Mutating a minibinder against an Archaeoglobales SHSP domain-containing protein

Target sequence: MATVVCPDVFVSHDEKDENLLIDVFLPGAEKETIRLSFTKSGFCVEARDENRDITYFGCFTLAHEVFPDKAKAKFENGVLRITVPFKKEETFEIKVE

Starting binder: PDFAARLEGAETPDEVAAVIKDIARAAGSDDEFDELARQTAQELGREAERIKNLAQEYYLEEAKDNEKIRRYLAPFMIHARGVINAIEAQ

Structure prediction before any mutation:
């Protein structure tokens, strides 16, 4: 079995706090081998670097519930860049008596 | 059904995949599957890591593609990762 490595992941928000911005570092991975599976609570990623015989695989949870059917991903320079809108928490004002 | 007990007894990737398939059959929708998978992963507790690793092995190494089971394995592994992270944060 080839070496399996869990990729590094970084999560941030866009300027308007409407989307999660997720960077998955997959150095040497071939774009066509990338498989990304999203749910409302997280994602799994698989990718291959055939030159080094490395399989990247990891599943990750997100602090926010997201809309997985609206996730978009682009692979550039060894980084899978994901944008996914997330569900904002509701707040309720409580009357003090 | 006690899916967590069946998973705790599983020793091979095939046995884990079979239980996940049965969870999918018991679910009436993707939302119900996600909730059953979440509950099952939480009930596994410390066993979640071992079972996730068997699920991962099936996901990566079984060349006979069962695309339906692969779609169910990913949500299960995500929930299991959440359980593992919660235990490790303690």
């Amino acid at each position: 079995m080839a070496t399996v490595v869990c990729p590094d992941v970084f999560v941030s928000h866009d300027e308007k706090d409407e989307n999660l911005l997720i960077d998955v570092f997959l150095p040497g991975a071939e774009k066509e081998t990338i498989r990304l599976s999203f749910t409302k609570s997280g994602f799994c990623v698989e990718a291959r670097d055939e030159n080094r015989d490395i399989t990247y695989f990891g599943c990750f949870t997100l602090a926010h519930e997201v809309f997985p059917d609206k996730a978009k991903a682009k692979f550039e320079n060894g980084v899978l860049r994901i944008t996914v809108p997330f569900k904002k928490e509701e707040t309720f004002e409580i009357k003090v008596e | 059904p006690d899916f967590a007990a069946r998973l705790e007894g599983a020793e091979t990737p095939d046995e884990v995949a079979a239980v996940i398939k049965d969870i999918a059959r018991a679910a009436g929708s993707d939302d119900e599957f996600d909730e059953l998978a979440r509950q099952t992963a939480q009930e596994l507790g410390r066993e979640a890591e071992r079972i996730k690793n068997l699920a991962q092995e099936y996901y990566l190494e079984e060349a006979k593609d069962n695309e339906k089971i692969r779609r169910y394995l990913a949500p299960f592994m995500i929930h299991a990762r959440g359980v593992i992270n919660a235990i490790e944060a303690q």

All structures and binding changes here are computed predictions, not measurements.

1. The sequence containing I78V is predicted to bind much more loosely than the starting design, which remains the template (the best design so far). I78, on binder helix 5, rests against the target's T39, G42, F43, C44 and C59. Valine is one carbon shorter and may fill this patch less well, but the variant has no reliable pose in which to check.

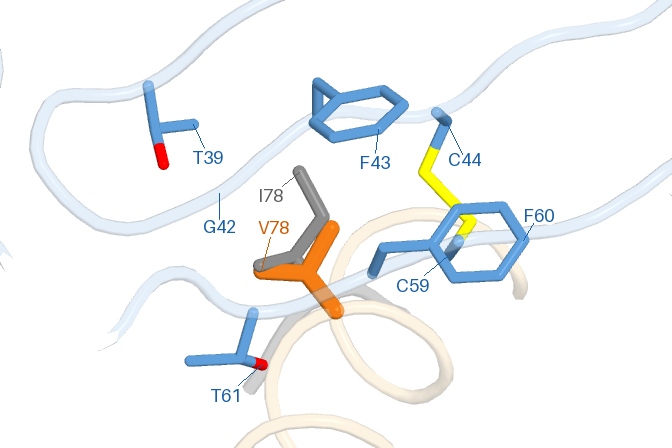
I78V near target T39, G42, F43, C44 and C59, with the old side chain gray, the new one orange and target residues blue. In every panel, a dashed line is a polar contact in that particular model; the text follows the consensus of the predictions, so the two can differ.

2. I78H seems, in the prediction, to hurt binding badly. A flat, polar ring replaces the branched hydrocarbon, and the binder finds no convincing placement. Histidine is probably a poor match for the largely nonpolar patch around target F43 and C44.

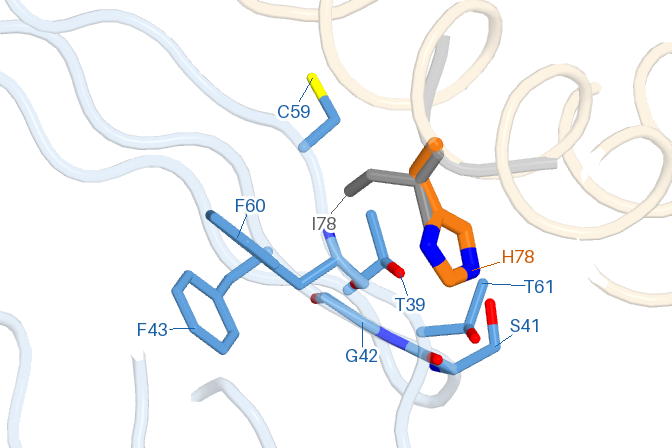
I78H laid onto the template's pose, near target T39, G42, F43 and C59.

3. Adding I78Q to the binder should make binding much weaker. Glutamine is flexible, but burying its amide is costly without hydrogen-bond partners. That may be why the isoleucine's packing gives way to an uncertain pose.

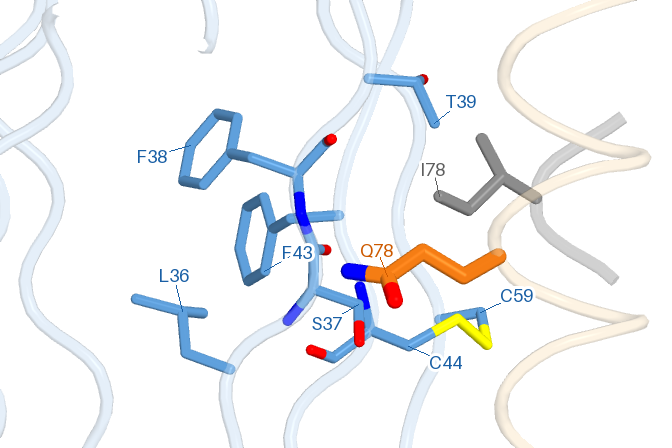
I78Q laid onto the template's pose, near target T39, F43, C44 and C59.

4. When I78N/H79D is introduced into the template, predicted binding declines sharply, again without a dependable pose. Binder H79 only grazes target S41, whereas I78 is closely packed. Another polar residue at 78 is thus the likelier cause, though the pair does not separate the effects.

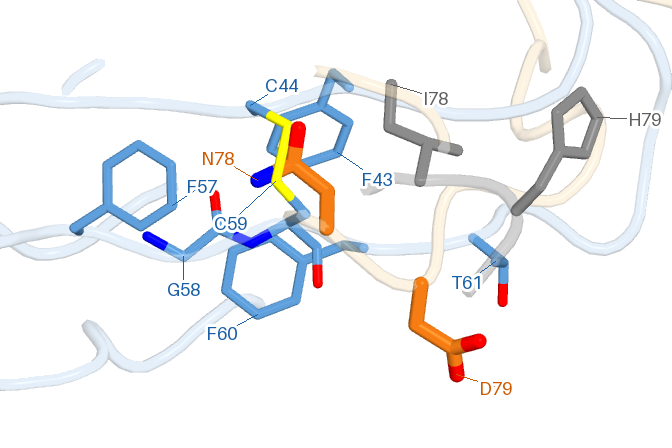
I78N/H79D laid onto the template's pose, near target F43, C44, F57 and C59.

5. The sequence containing Q56R/I78V is predicted to bind more tightly and becomes the template. On helix 4, R56 lies against target F57 as the glutamine did, while V78 covers a smaller patch at target G42 and F43. Binder Y59 gains a hydrogen bond to target S37, the backbone of binder K64 gains one to target R35, and binder M77 reaches target C44, although binder R81 leaves target C59. Since I78V alone fares poorly, Q56R makes the difference in this background. Arginine can lie well against an aromatic ring, but the contacts do not fully explain so large a reversal.

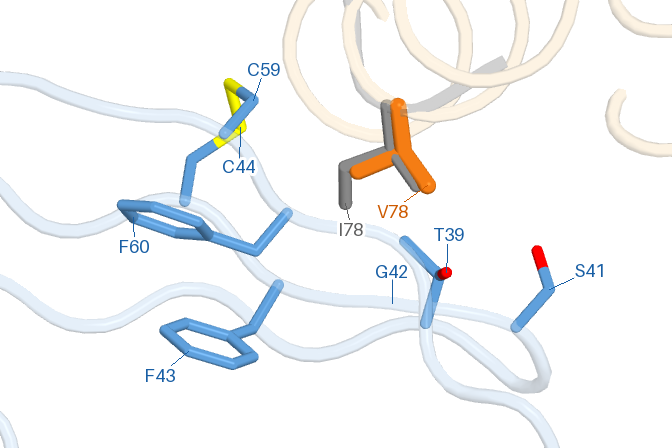
The I78V mutation of this variant, near target G42, F43 and C44.

6. D34E/N85L appears in the model to hurt binding severely. On helix 3, D34 just brushes target K40, and E34 makes only glancing contact with target T39, K40 and S41. L85 loses the asparagine's faint touch on target T61. Binder V78 picks up target S41 and T61, but K64's bond to target R35 and R81's packing on target T61 disappear. These shifts at the rim do not clearly account for the size of the drop.

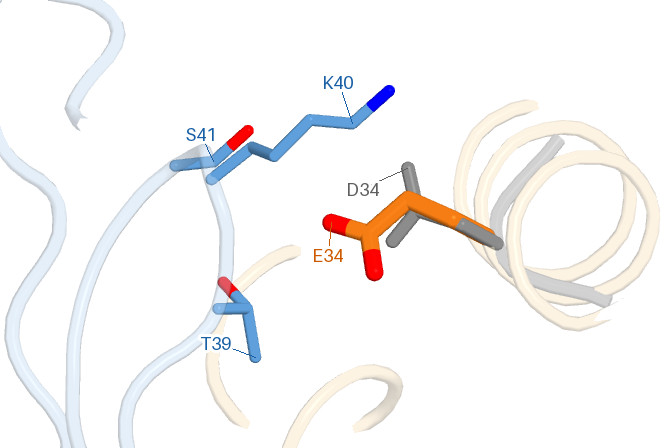
D34E beside target T39, K40 and S41.

7. Adding K64W/R70K should make binding far weaker, and the pose becomes unreliable. In the template, binder R70 on helix 5 forms a salt bridge with target E46 and lies against target R35 despite their like charges. Lysine keeps the charge but lacks the flat guanidinium group that may permit this arrangement. Loop residue K64 bonds to target R35 through its backbone, which tryptophan could also do, though its bulk might disturb the loop. Either mutation could be responsible.

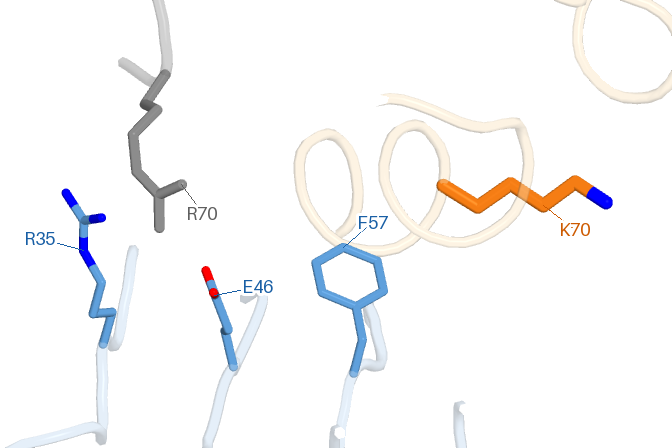
R70K laid onto the template's pose, near target R35, E46 and F57.

8. When Y59T/R70E enters the template, modelled binding falls steeply and no clear pose emerges. Threonine on helix 4 lacks the ring that Y59 sets against target F57, and is probably too short to reach target S37. Glutamate at binder position 70 cannot keep the salt bridge to target E46 and may repel it.

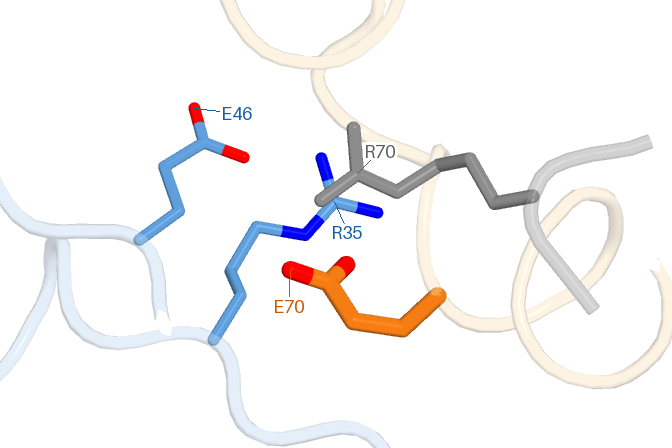
R70E laid onto the template's pose, near target R35 and E46.

9. The sequence containing R70E/R81Y is predicted to bind much more loosely. Binder E70 trades the bridge to target E46 for one to target R35 and hydrogen-bonds to target S37. Further along helix 5, Y81 lies on target F57 and C59, where R81 met target T61. These contacts look reasonable, yet K64's backbone bond to target R35 is lost. Both variants with E70 fare badly, suggesting that arginine suits the site better, although neither tests it alone.

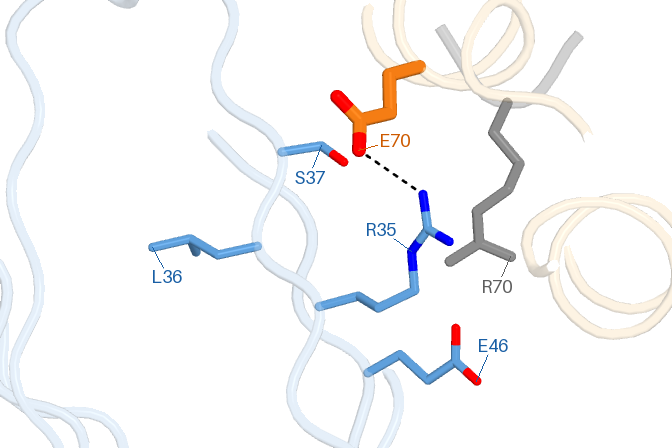
R70E among target R35, S37 and E46.

10. A74D seems to hurt predicted binding greatly. A74, on helix 5, sits just within reach of target S37 and C44. Aspartate hydrogen-bonds to S37, binder Y59 loses its own bond to that serine, and binder R81 returns to target C59. The likely cost is a partly buried charge, which a hydrogen bond to serine may not repay.

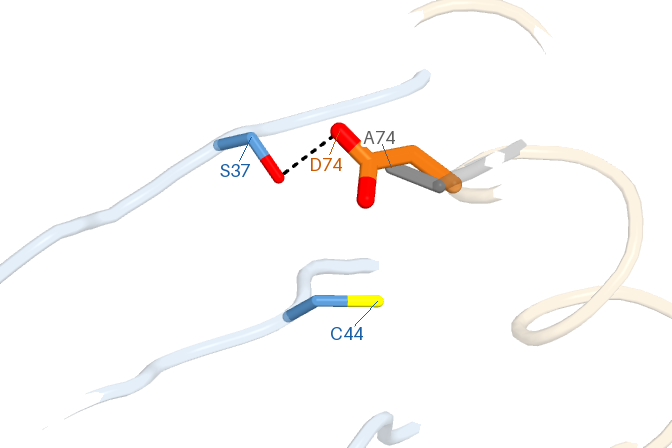
A74D beside target S37 and C44.

11. Adding Y59F should make binding tighter, and this variant becomes the template. Removing the hydroxyl sacrifices the hydrogen bond to target S37 but keeps the ring on target F57. The ring therefore appears to be the useful part, and the hydroxyl may cost more to take out of water than its bond returns.

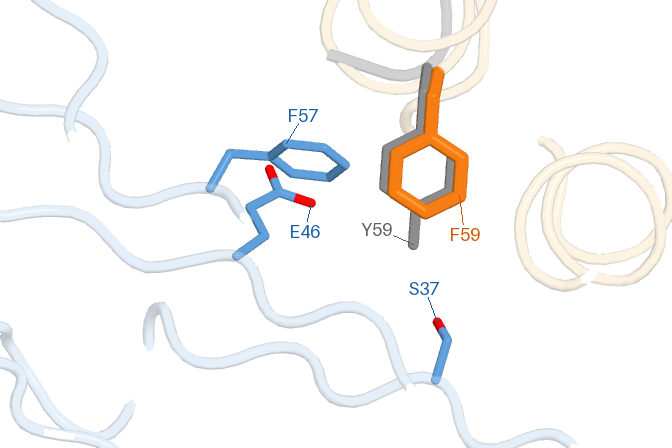
Y59F near target S37, E46 and F57.

12. When R70E/M77S is introduced, predicted binding declines sharply and the binder has no trustworthy placement. M77, on helix 5, spans target C44, F57 and C59, a nonpolar surface that a small, polar serine could hardly cover. The variant also gives up R70's salt bridge to target E46, so methionine's share of the loss is unknown.

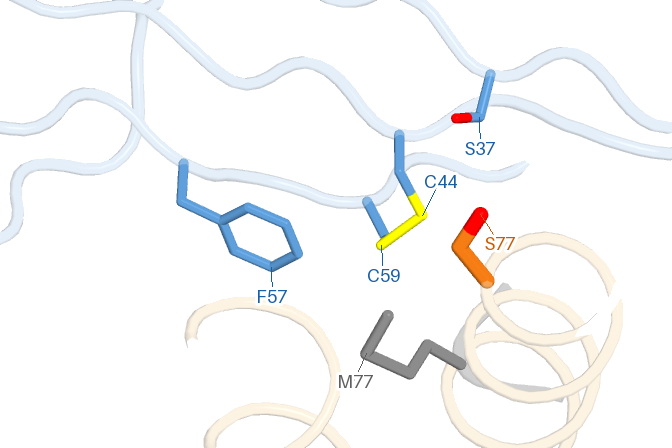
M77S laid onto the template's pose, near target C44, F57 and C59.

13. The sequence containing L60V is expected to bind more loosely. From helix 4, L60 reaches target M1, E46 and F57, whereas valine keeps only F57. A new salt bridge between binder D34 and target K40 does not make up the difference. Both side chains are hydrophobic, so the loss probably reflects reach, and perhaps valine's poorer fit in a helix.

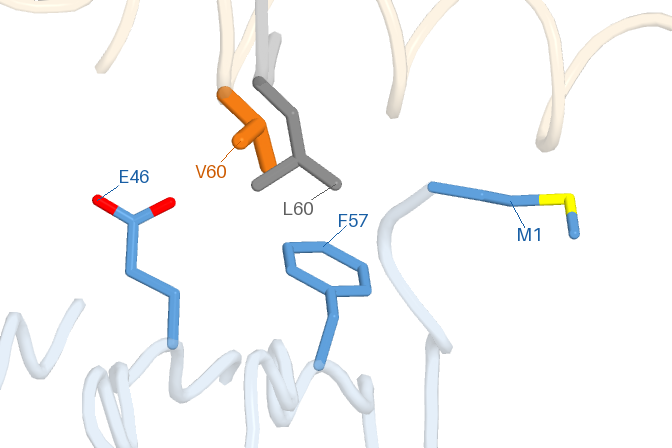
L60V near target M1, E46 and F57.

14. E61Q/A74M looks strongly harmful to binding in the prediction. On helix 4, Q61 loses the glutamate's contact with target M1. M74 presses on target S37 and C44, which alanine hardly reaches, but binder M77 loses C44. The long side chain may be crowding its neighbour, although E61Q could also contribute.

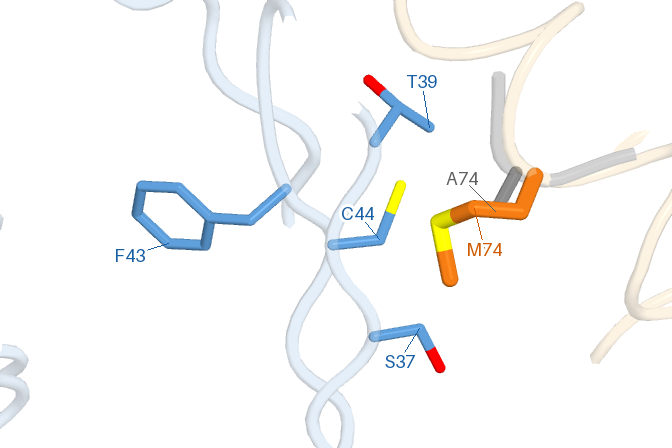
A74M near target S37, T39 and C44.

15. Adding K52F/A74V should tighten binding, and both mutations are carried into the template. K52, on helix 4, has no lasting target contact, while F52 settles on target C59. V74 fits against target S37 and C44 without displacing binder M77, and binder R81 gains a hydrogen bond to the backbone of target C59. A compact, nonpolar residue plausibly suits position 74 better than aspartate or methionine, but the gain belongs to the pair.

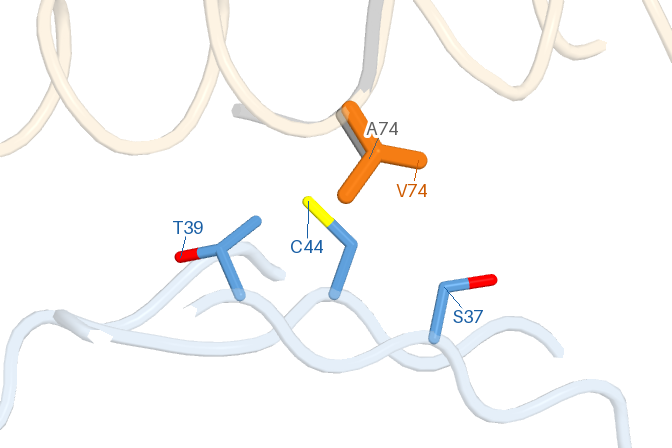
A74V near target S37, T39 and C44.

16. When F59A/V78L is introduced into the template, modelled binding declines. L78 spreads beyond target G42 and F43 to T39, C44, C59 and F60, and binder R56 reaches target V4. However, A59 no longer touches target F57, and binder M77 again loses target C44. Losing the ring, crowding by leucine, or both may outweigh the broader contact.

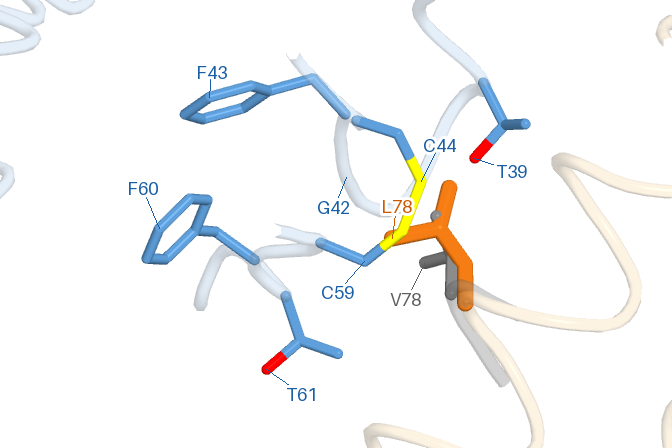
V78L near target T39, G42, F43, C44, C59 and F60.

17. The sequence containing D34H/L60E is predicted to bind far more loosely, and in a different pose. Binder H34 now lies against target N77 and hydrogen-bonds to it, while E60 only skims target F10. In the template, L60 nestles against target E46, T55 and F57. A negative charge there would face both an acid and a nonpolar ring, which may explain the move, though D34H is not tested alone.

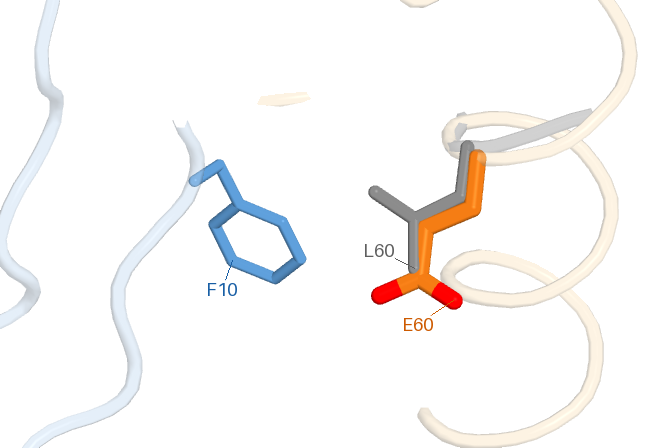
L60E near target F10, with the old binder laid onto the new pose.

18. H79D seems not to matter for predicted binding, and the template keeps H79. Either side chain makes only passing contact with target S41, as suits a tolerant position at the edge. This supports I78N as the main problem in variant 4, although the template has since changed.

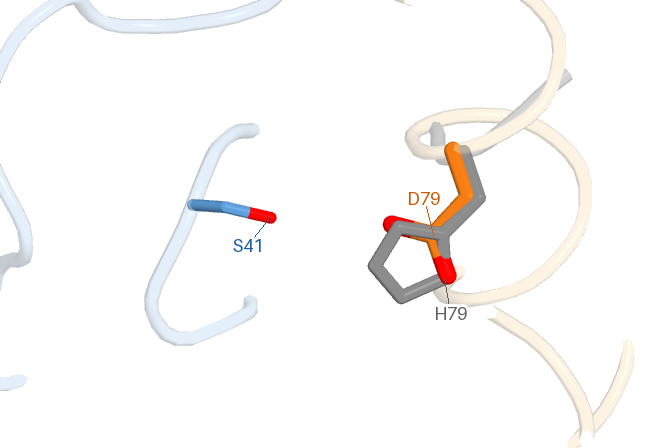
H79D beside target S41.

19. Adding K64E/R81N should leave binding about the same, so neither mutation is kept. Binder E64 preserves the backbone bond to target R35 despite the reversed charge. N81 keeps the arginine's packing and backbone bond at target C59, and adds packing on target F60 and hydrogen bonds to target T61. Binder V78 and G82 also form backbone hydrogen bonds with T61, and V78 meets target S41. The richer network brings no clear gain, perhaps because these groups bond about as well to water.

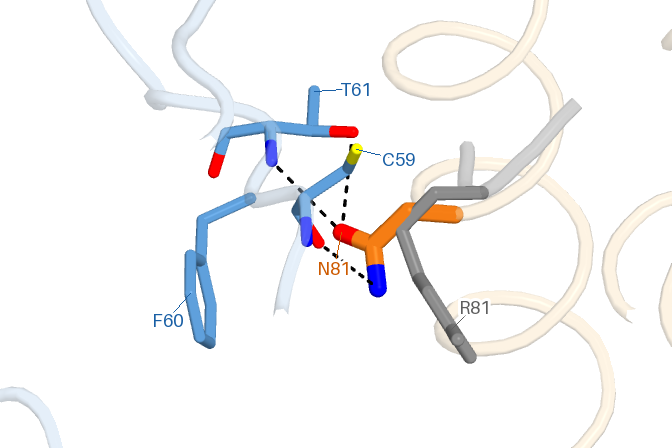
R81N beside target C59, F60 and T61.

The best design is variant 15, which carries K52F/Q56R/Y59F/A74V/I78V and is predicted to bind far better than the start, with a confidently modelled interface.

Final binder: PDFAARLEGAETPDEVAAVIKDIARAAGSDDEFDELARQTAQELGREAERIFNLAREYFLEEAKDNEKIRRYLVPFMVHARGVINAIEAQ

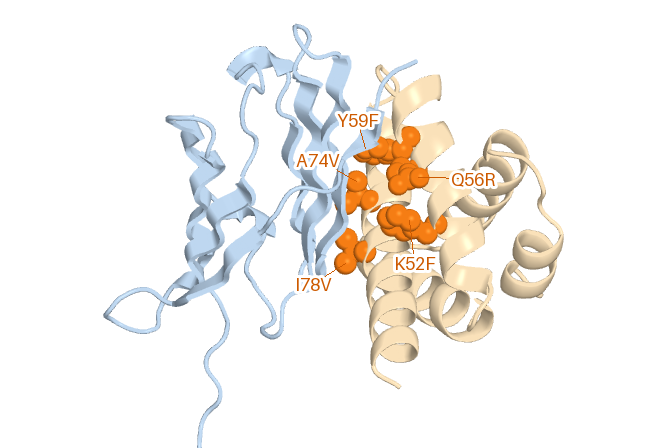
The whole final complex, with the target pale blue, the binder pale orange and side chains that differ from the start shown as orange spheres.

The predictions favor a binder whose helices 4 and 5 cover the target's strands around C44, F57 and C59 with mostly nonpolar side chains. Around target F57, they favor arginine at binder position 56, a ring without a hydroxyl at 59, leucine's reach at 60 and methionine at 77. Phenylalanine at 52, on target C59, and valine at 74, on target S37 and C44, are favored as a pair. Binder P75 rests on target T39, and position 78 calls for a branched hydrocarbon against target G42 and F43, with valine succeeding only alongside R56.

Among polar contacts, the predictions favor keeping binder R70 beside target E46 and R35, though every replacement came with a second mutation. The backbone bond from binder position 64 to target R35 is also worth preserving. Position 79 tolerates aspartate, and 64 and 81 tolerate glutamate and asparagine together.

The models argue against polar side chains at 78, acids at 60, 70 or 74, shrinking 59, 60 or 77, and probably bulk at 74. Extra hydrogen bonds are a poor guide here, as predicted binding tends to follow well-fitted nonpolar packing.